The target is a probable glycosyl transferase from Crocosphaera watsonii.

Target sequence: MSNYTFVFLEIFSQEGGIQAYVKDVLKAYLSLIEKFSNAPKTDIFLLRDAPDCNNPLTSELITYHYLKTLSPWKGRLKLAINLLKHLVTNRPKRVFCGHINLAPLTQFFCQPLGIPYTVLTYGKEV

Starting minibinder: MSPEARAELKANAREFRDYIENGDDSLSPNHLGEYMAVLSFYQRVKKNGFTEEEIDEIIDEVEAER

All structures and binding changes here are computed predictions, not measurements.

## Round 1: F41W

Q: What does F41W do in the binder's second helix?

A: Predicted affinity falls sharply. F41 rests against the target's L77 and I81, and with tryptophan the binder has no reliable placement. The larger ring may not fit.

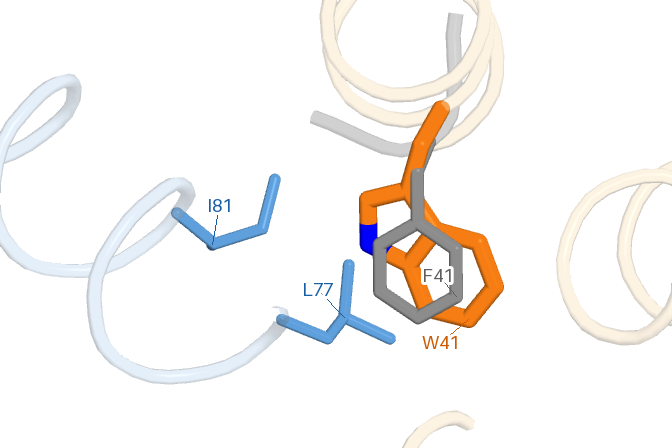
F41W beside target L77 and I81, with the old side chain gray, the new one orange and target residues blue. Each close-up shows one of several predicted models, with close polar atoms joined by dashes; the text goes by what most predictions agree on, which may be fewer bonds.

## Round 2: P29I/D60L

Q: How does the starting design take P29I/D60L, in a loop and helix 3?

A: It suffers a large predicted loss. P29 has no steady target contact, while D60 forms a salt bridge with target K74. No convincing complex remains, perhaps because the charge or the loop's rigidity is gone.

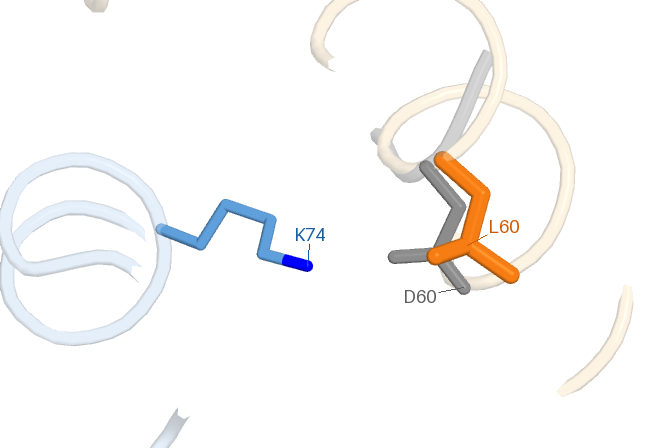
D60L near target K74, with the variant laid onto the earlier pose.

## Round 3: F16W

Q: What follows from F16W in helix 1?

A: The modelled interaction gets much weaker. F16 nestles among target W73, R76 and L77. Tryptophan leaves the binder's position uncertain, possibly through crowding.

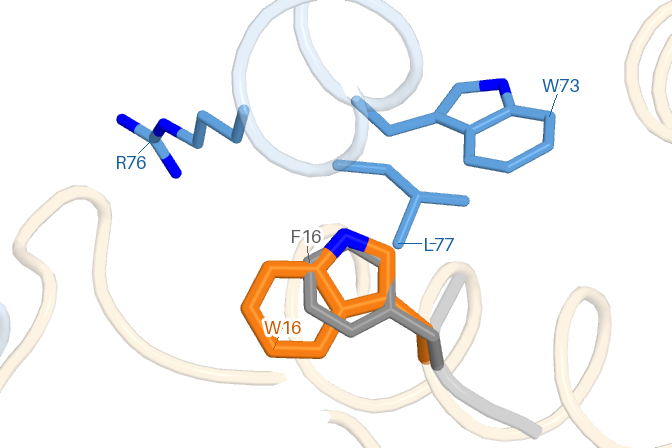
F16W with target W73, R76 and L77.

## Round 4: V38L/V62L

Q: What happens when V38L/V62L enlarges two valines?

A: The pair is predicted to be very harmful. V38 in helix 2 meets target A80 and F109, and V62 in helix 3 meets target W73. The variant has no dependable pose, suggesting that at least one leucine fits poorly.

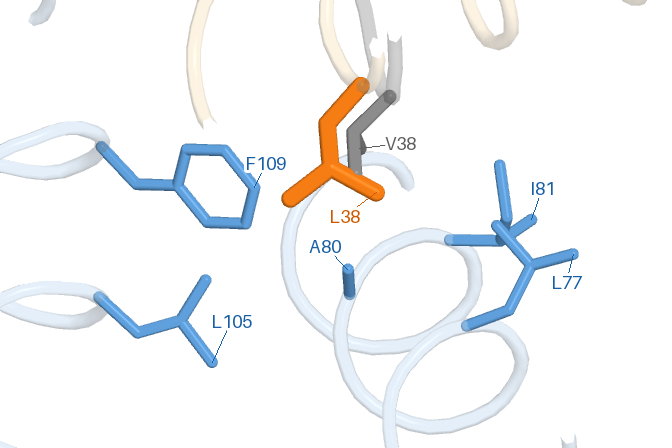
V38L amid target L77, A80, I81, L105 and F109.

## Round 5: E63I

Q: How does E63I fare in helix 3?

A: Predicted affinity falls steeply. E63 hydrogen-bonds to target W73 and lies against K74. Isoleucine's side chain cannot make that bond, which may explain why no clear binding mode emerges.

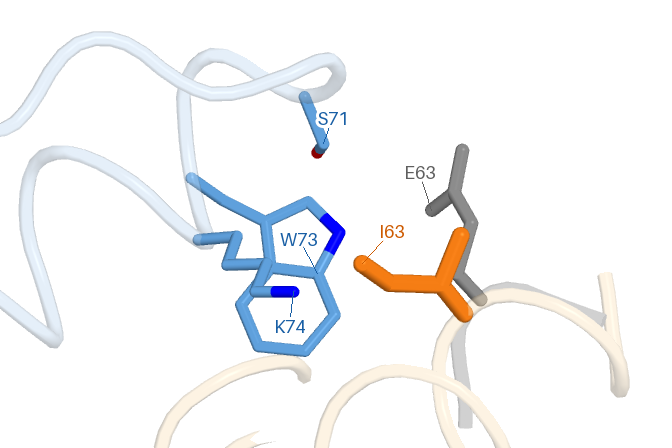
E63I near target S71, W73 and K74.

## Round 6: I59M

Q: And I59M, one turn earlier?

A: Predicted affinity rises. Methionine keeps isoleucine's contacts with target W73, K74 and L77 and also reaches K78. An unbranched chain may settle more easily here. I59M enters the working design.

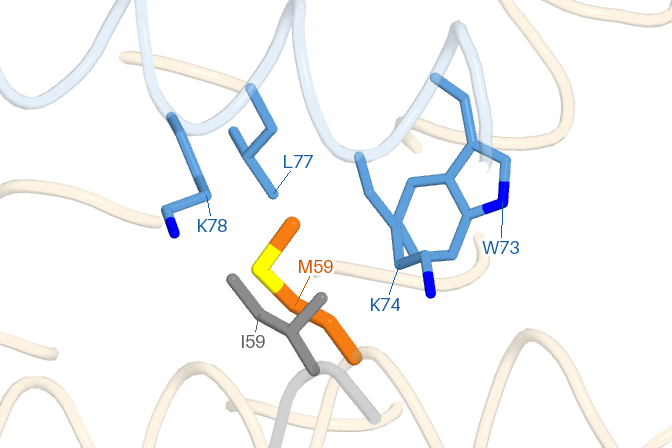
I59M with target W73, K74, L77 and K78.

## Round 7: F16M/R17K

Q: What does F16M/R17K do in helix 1 of the working design?

A: It brings a large predicted loss and is dropped. M16 touches target L77 but loses W73 and R76. K17 retains arginine's contact with target W73, which binder E21 now touches too. Losing the ring may matter, but neither mutation is tested alone.

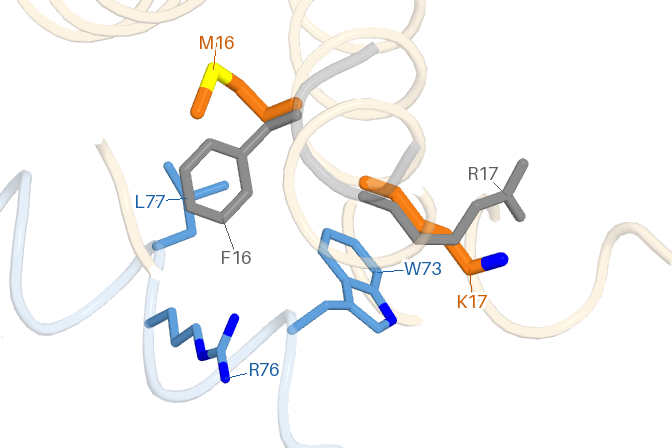
F16M/R17K beside target W73, R76 and L77.

## Round 8: E21W/S26N

Q: What comes of E21W/S26N, in helix 1 and the following loop?

A: Predicted affinity holds about level, so neither is kept. E21 only grazes target W73, and W21 finds no lasting partner. Unlike serine, N26 makes a backbone hydrogen bond to target N101, without evident net benefit.

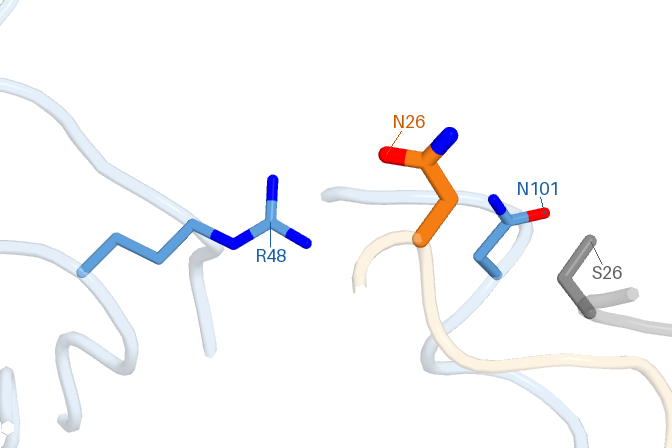
S26N near target R48 and N101, with the old binder laid onto the new pose.

## Round 9: F16Y

Q: What if F16Y adds a hydroxyl to this helix 1 ring?

A: It is predicted to be harmless, though not adopted. Y16 keeps target L77 and loses W73 and R76, while binder E34 picks up target L105. M16 sheds the same contacts, so their loss alone seems not to explain round 7.

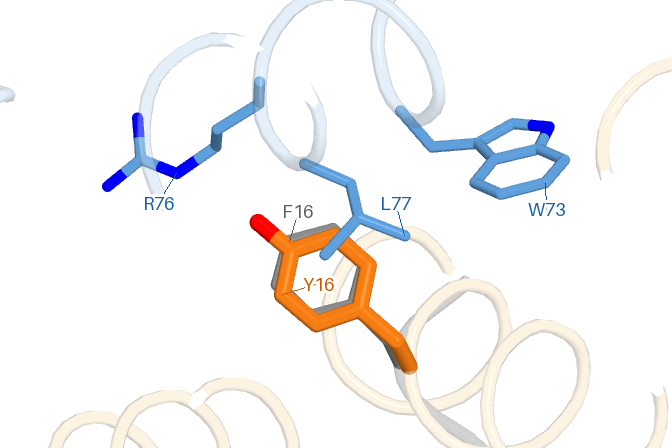
F16Y with target W73, R76 and L77.

## Round 10: Y35T/F41Y

Q: How does helix 2 respond to Y35T/F41Y?

A: The modelled interaction gets far weaker. In the working design, Y35 lies against target F108 and F109 and hydrogen-bonds to the F108 backbone; T35 merely touches F108. Y41 still meets target L77 and I81. That points toward position 35, without clearing F41Y.

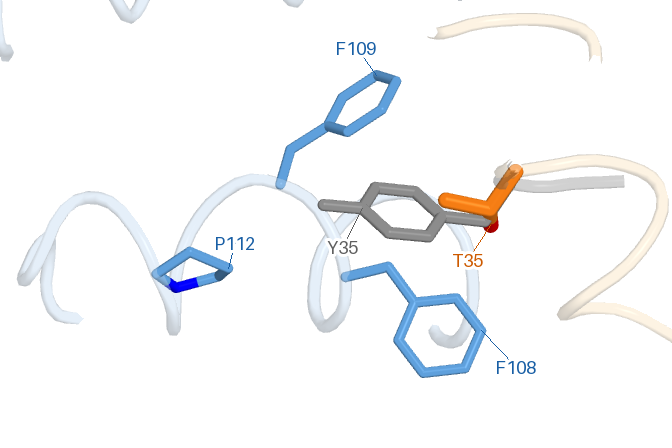
Y35T near target F108, F109 and P112.

## Round 11: I20Y

Q: What is the effect of I20Y, late in helix 1?

A: It is predicted to be helpful. Tyrosine preserves isoleucine's contacts with target W73 and R76 and adds P72. Aromatic rings often stack well on proline, a plausible source of the gain. I20Y joins I59M in the working design.

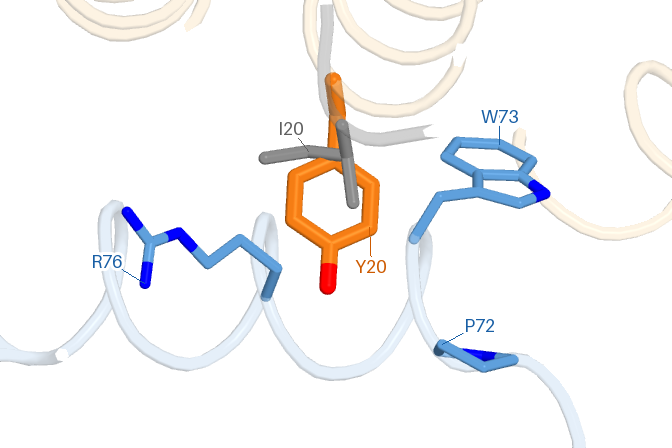
I20Y with target P72, W73 and R76.

## Round 12: M59H

Q: Where does M59H, in helix 3, lead?

A: To a large predicted loss. The binder changes pose, and H59 trades target W73, K74, L77 and K78 for S31, L32 and K35, hydrogen-bonding to S31 and the L32 backbone. A polar ring probably suits the original greasy site poorly.

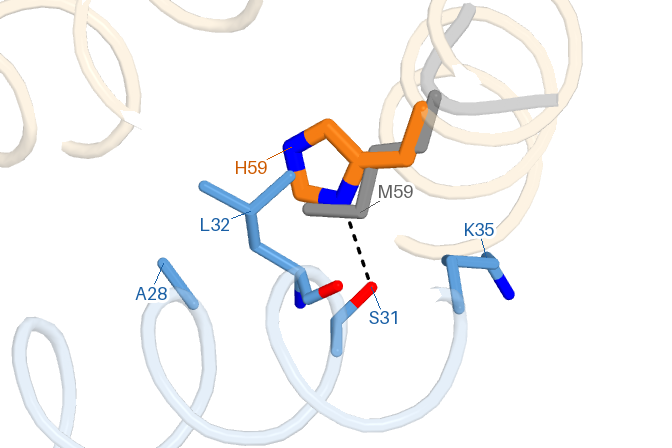
M59H near target A28, S31, L32 and K35, with the old binder laid onto the new pose.

## Round 13: Y35M/E63Y

Q: What about Y35M/E63Y, in helices 2 and 3?

A: Predicted affinity falls a long way. M35 keeps target L105 and F108 but loses P104 and tyrosine's hydrogen bond, here to the L105 backbone. Y63 leans on target S71 and K74 instead of bonding to W73. Either change could be responsible.

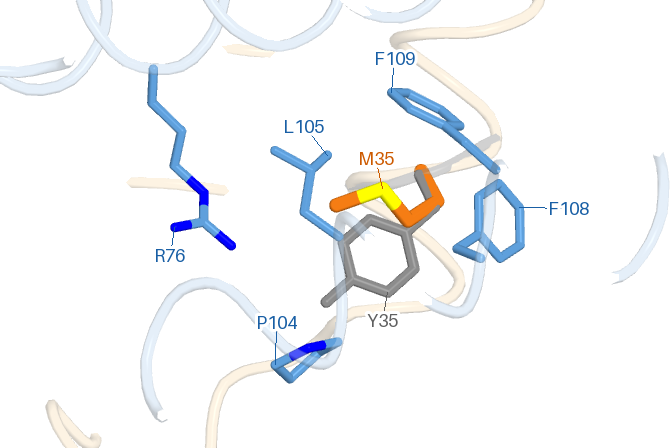
Y35M among target R76, P104, L105, F108 and F109.

## Round 14: F41H/D60E

Q: How does F41H/D60E compare, in the same two helices?

A: Predicted affinity is about unchanged, but the pose differs. H41 leaves target L77 and I81 for A28, L32 and a hydrogen bond to S31. Position 60's salt bridge moves from target K74 to K35. This says little about tolerance at the original site, and neither mutation is kept.

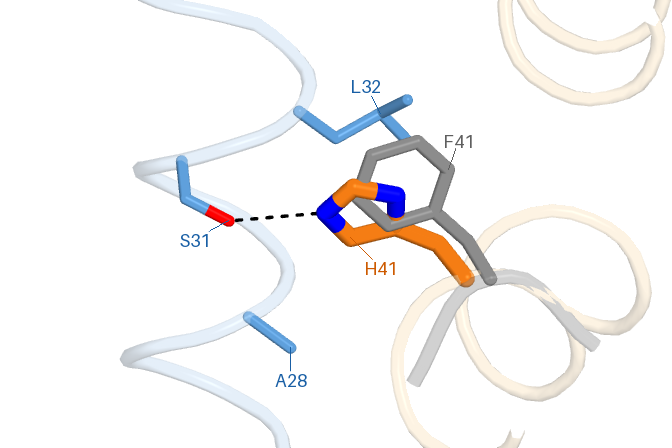
F41H near target A28, S31 and L32, with the old binder laid onto the new pose.

## Round 15: R17A/E63K

Q: What results when R17A/E63K removes a charge in helix 1 and reverses one in helix 3?

A: A heavy predicted loss. A17 still touches target W73, but K63 gives up the hydrogen bond to it and contacts S71. Repulsion from target K74 may contribute, as may the shorter side chain at 17.

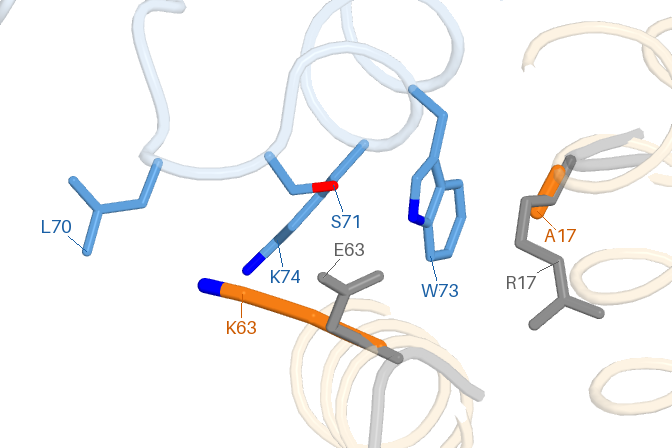
R17A/E63K with target L70, S71, W73 and K74.

## Round 16: L27F/M59A

Q: What does L27F/M59A do, in the loop and helix 3?

A: The modelled interaction stays about as strong, and the working design stands. F27 loses leucine's contact with target P104, and A59 keeps only target W73 and K74. The thinner contacts do not explain the level result.

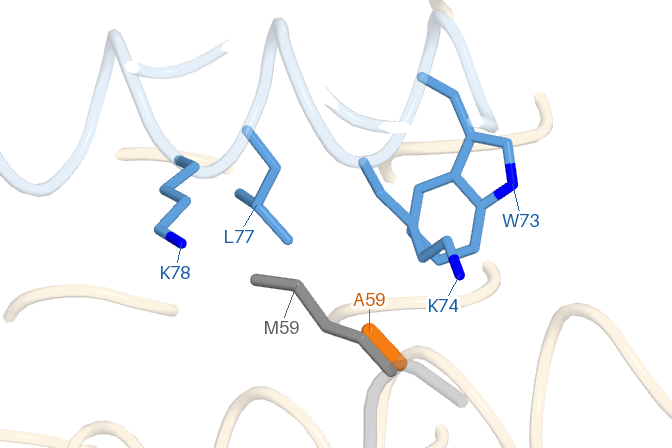
M59A beside target W73, K74, L77 and K78.

## Round 17: A13K

Q: How does A13K play out in helix 1?

A: It is predicted to be severely harmful. A13 just brushes target W73 and L77, and with lysine no trustworthy complex forms. There may be no room for a long, charged chain.

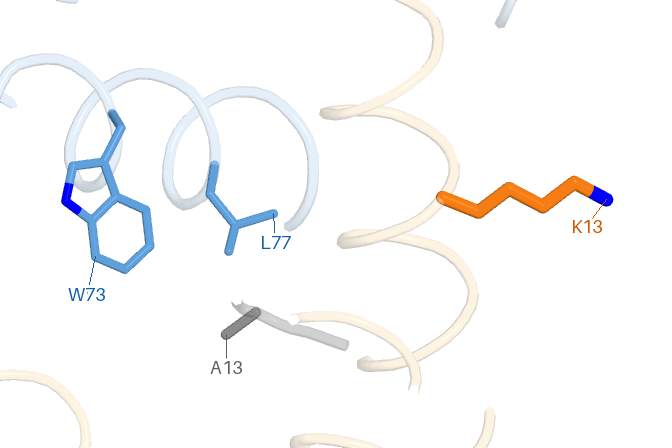
A13K near target W73 and L77, with the variant laid onto the earlier pose.

## Round 18: V38I/M59L

Q: What happens with V38I/M59L, in helices 2 and 3?

A: The modelled interaction gets stronger, and both mutations are carried forward. I38 still meets target A80 and F109, and L59 still meets target W73, K74, L77 and K78. With partners unchanged, a snugger fit at either position is only a guess.

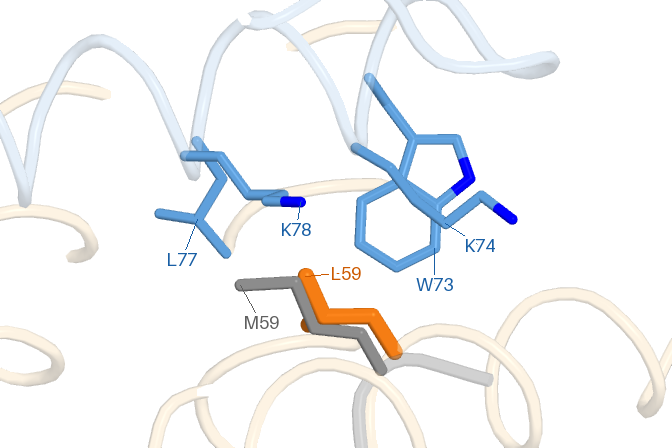
M59L with target W73, K74, L77 and K78.

## Round 19: L39F

Q: What does L39F bring to helix 2?

A: A predicted loss, so leucine stays. F39 extends from target F108 to L84 and F109. Binder L32 gains target F108, while binder E21 loses target W73. The ring may nudge the binder out of its best fit.

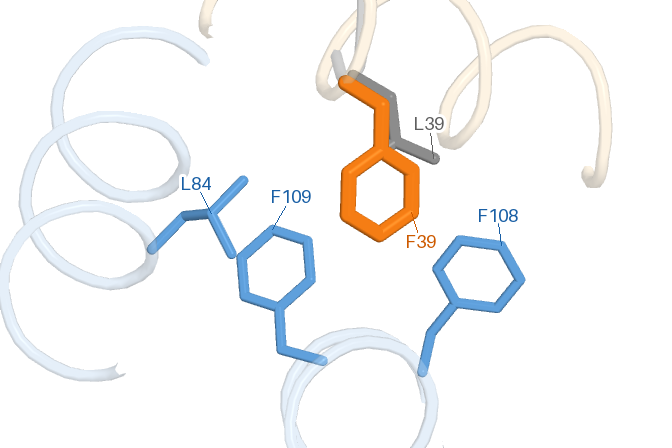
L39F beside target L84, F108 and F109.

## The resulting design

The best design comes from round 18 and carries I20Y/V38I/I59L, a large predicted gain over the start.

Final sequence: MSPEARAELKANAREFRDYYENGDDSLSPNHLGEYMAILSFYQRVKKNGFTEEEIDEILDEVEAER

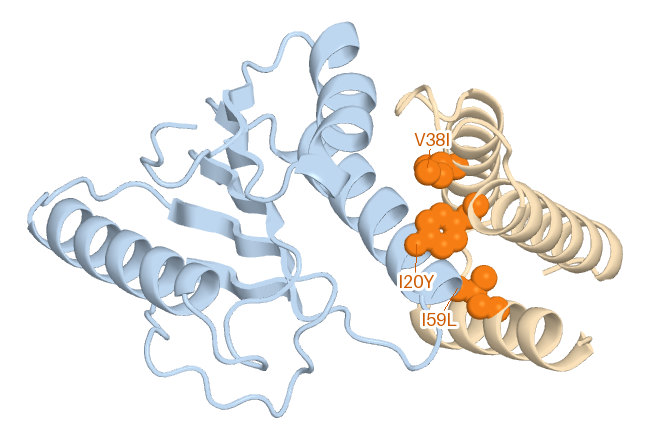
The final complex, with the target pale blue, the binder pale orange and the I20Y/V38I/I59L side chains as orange spheres.

## What this target wants

The predictions favor surrounding target W73 with binder F16, R17, Y20, L59 and V62, plus a hydrogen bond from E63. Position 16 accepts phenylalanine or tyrosine, position 20 benefits from tyrosine, and position 59 does well with methionine or, alongside I38, leucine.

On helix 2, they favor a hydrophobic face of Y35, I38, L39, F41 and Y42, covering the target from L77 to K85 and from P104 to F109. Acidic binder residues E34, D56 and D60 pair with target R76, K78 and K74, respectively.

They argue against tryptophan at binder positions 16 or 41, phenylalanine at 39, lysine at 13, histidine at 59 and replacing E63. Extra bulk or extra contacts alone do not reliably raise predicted affinity.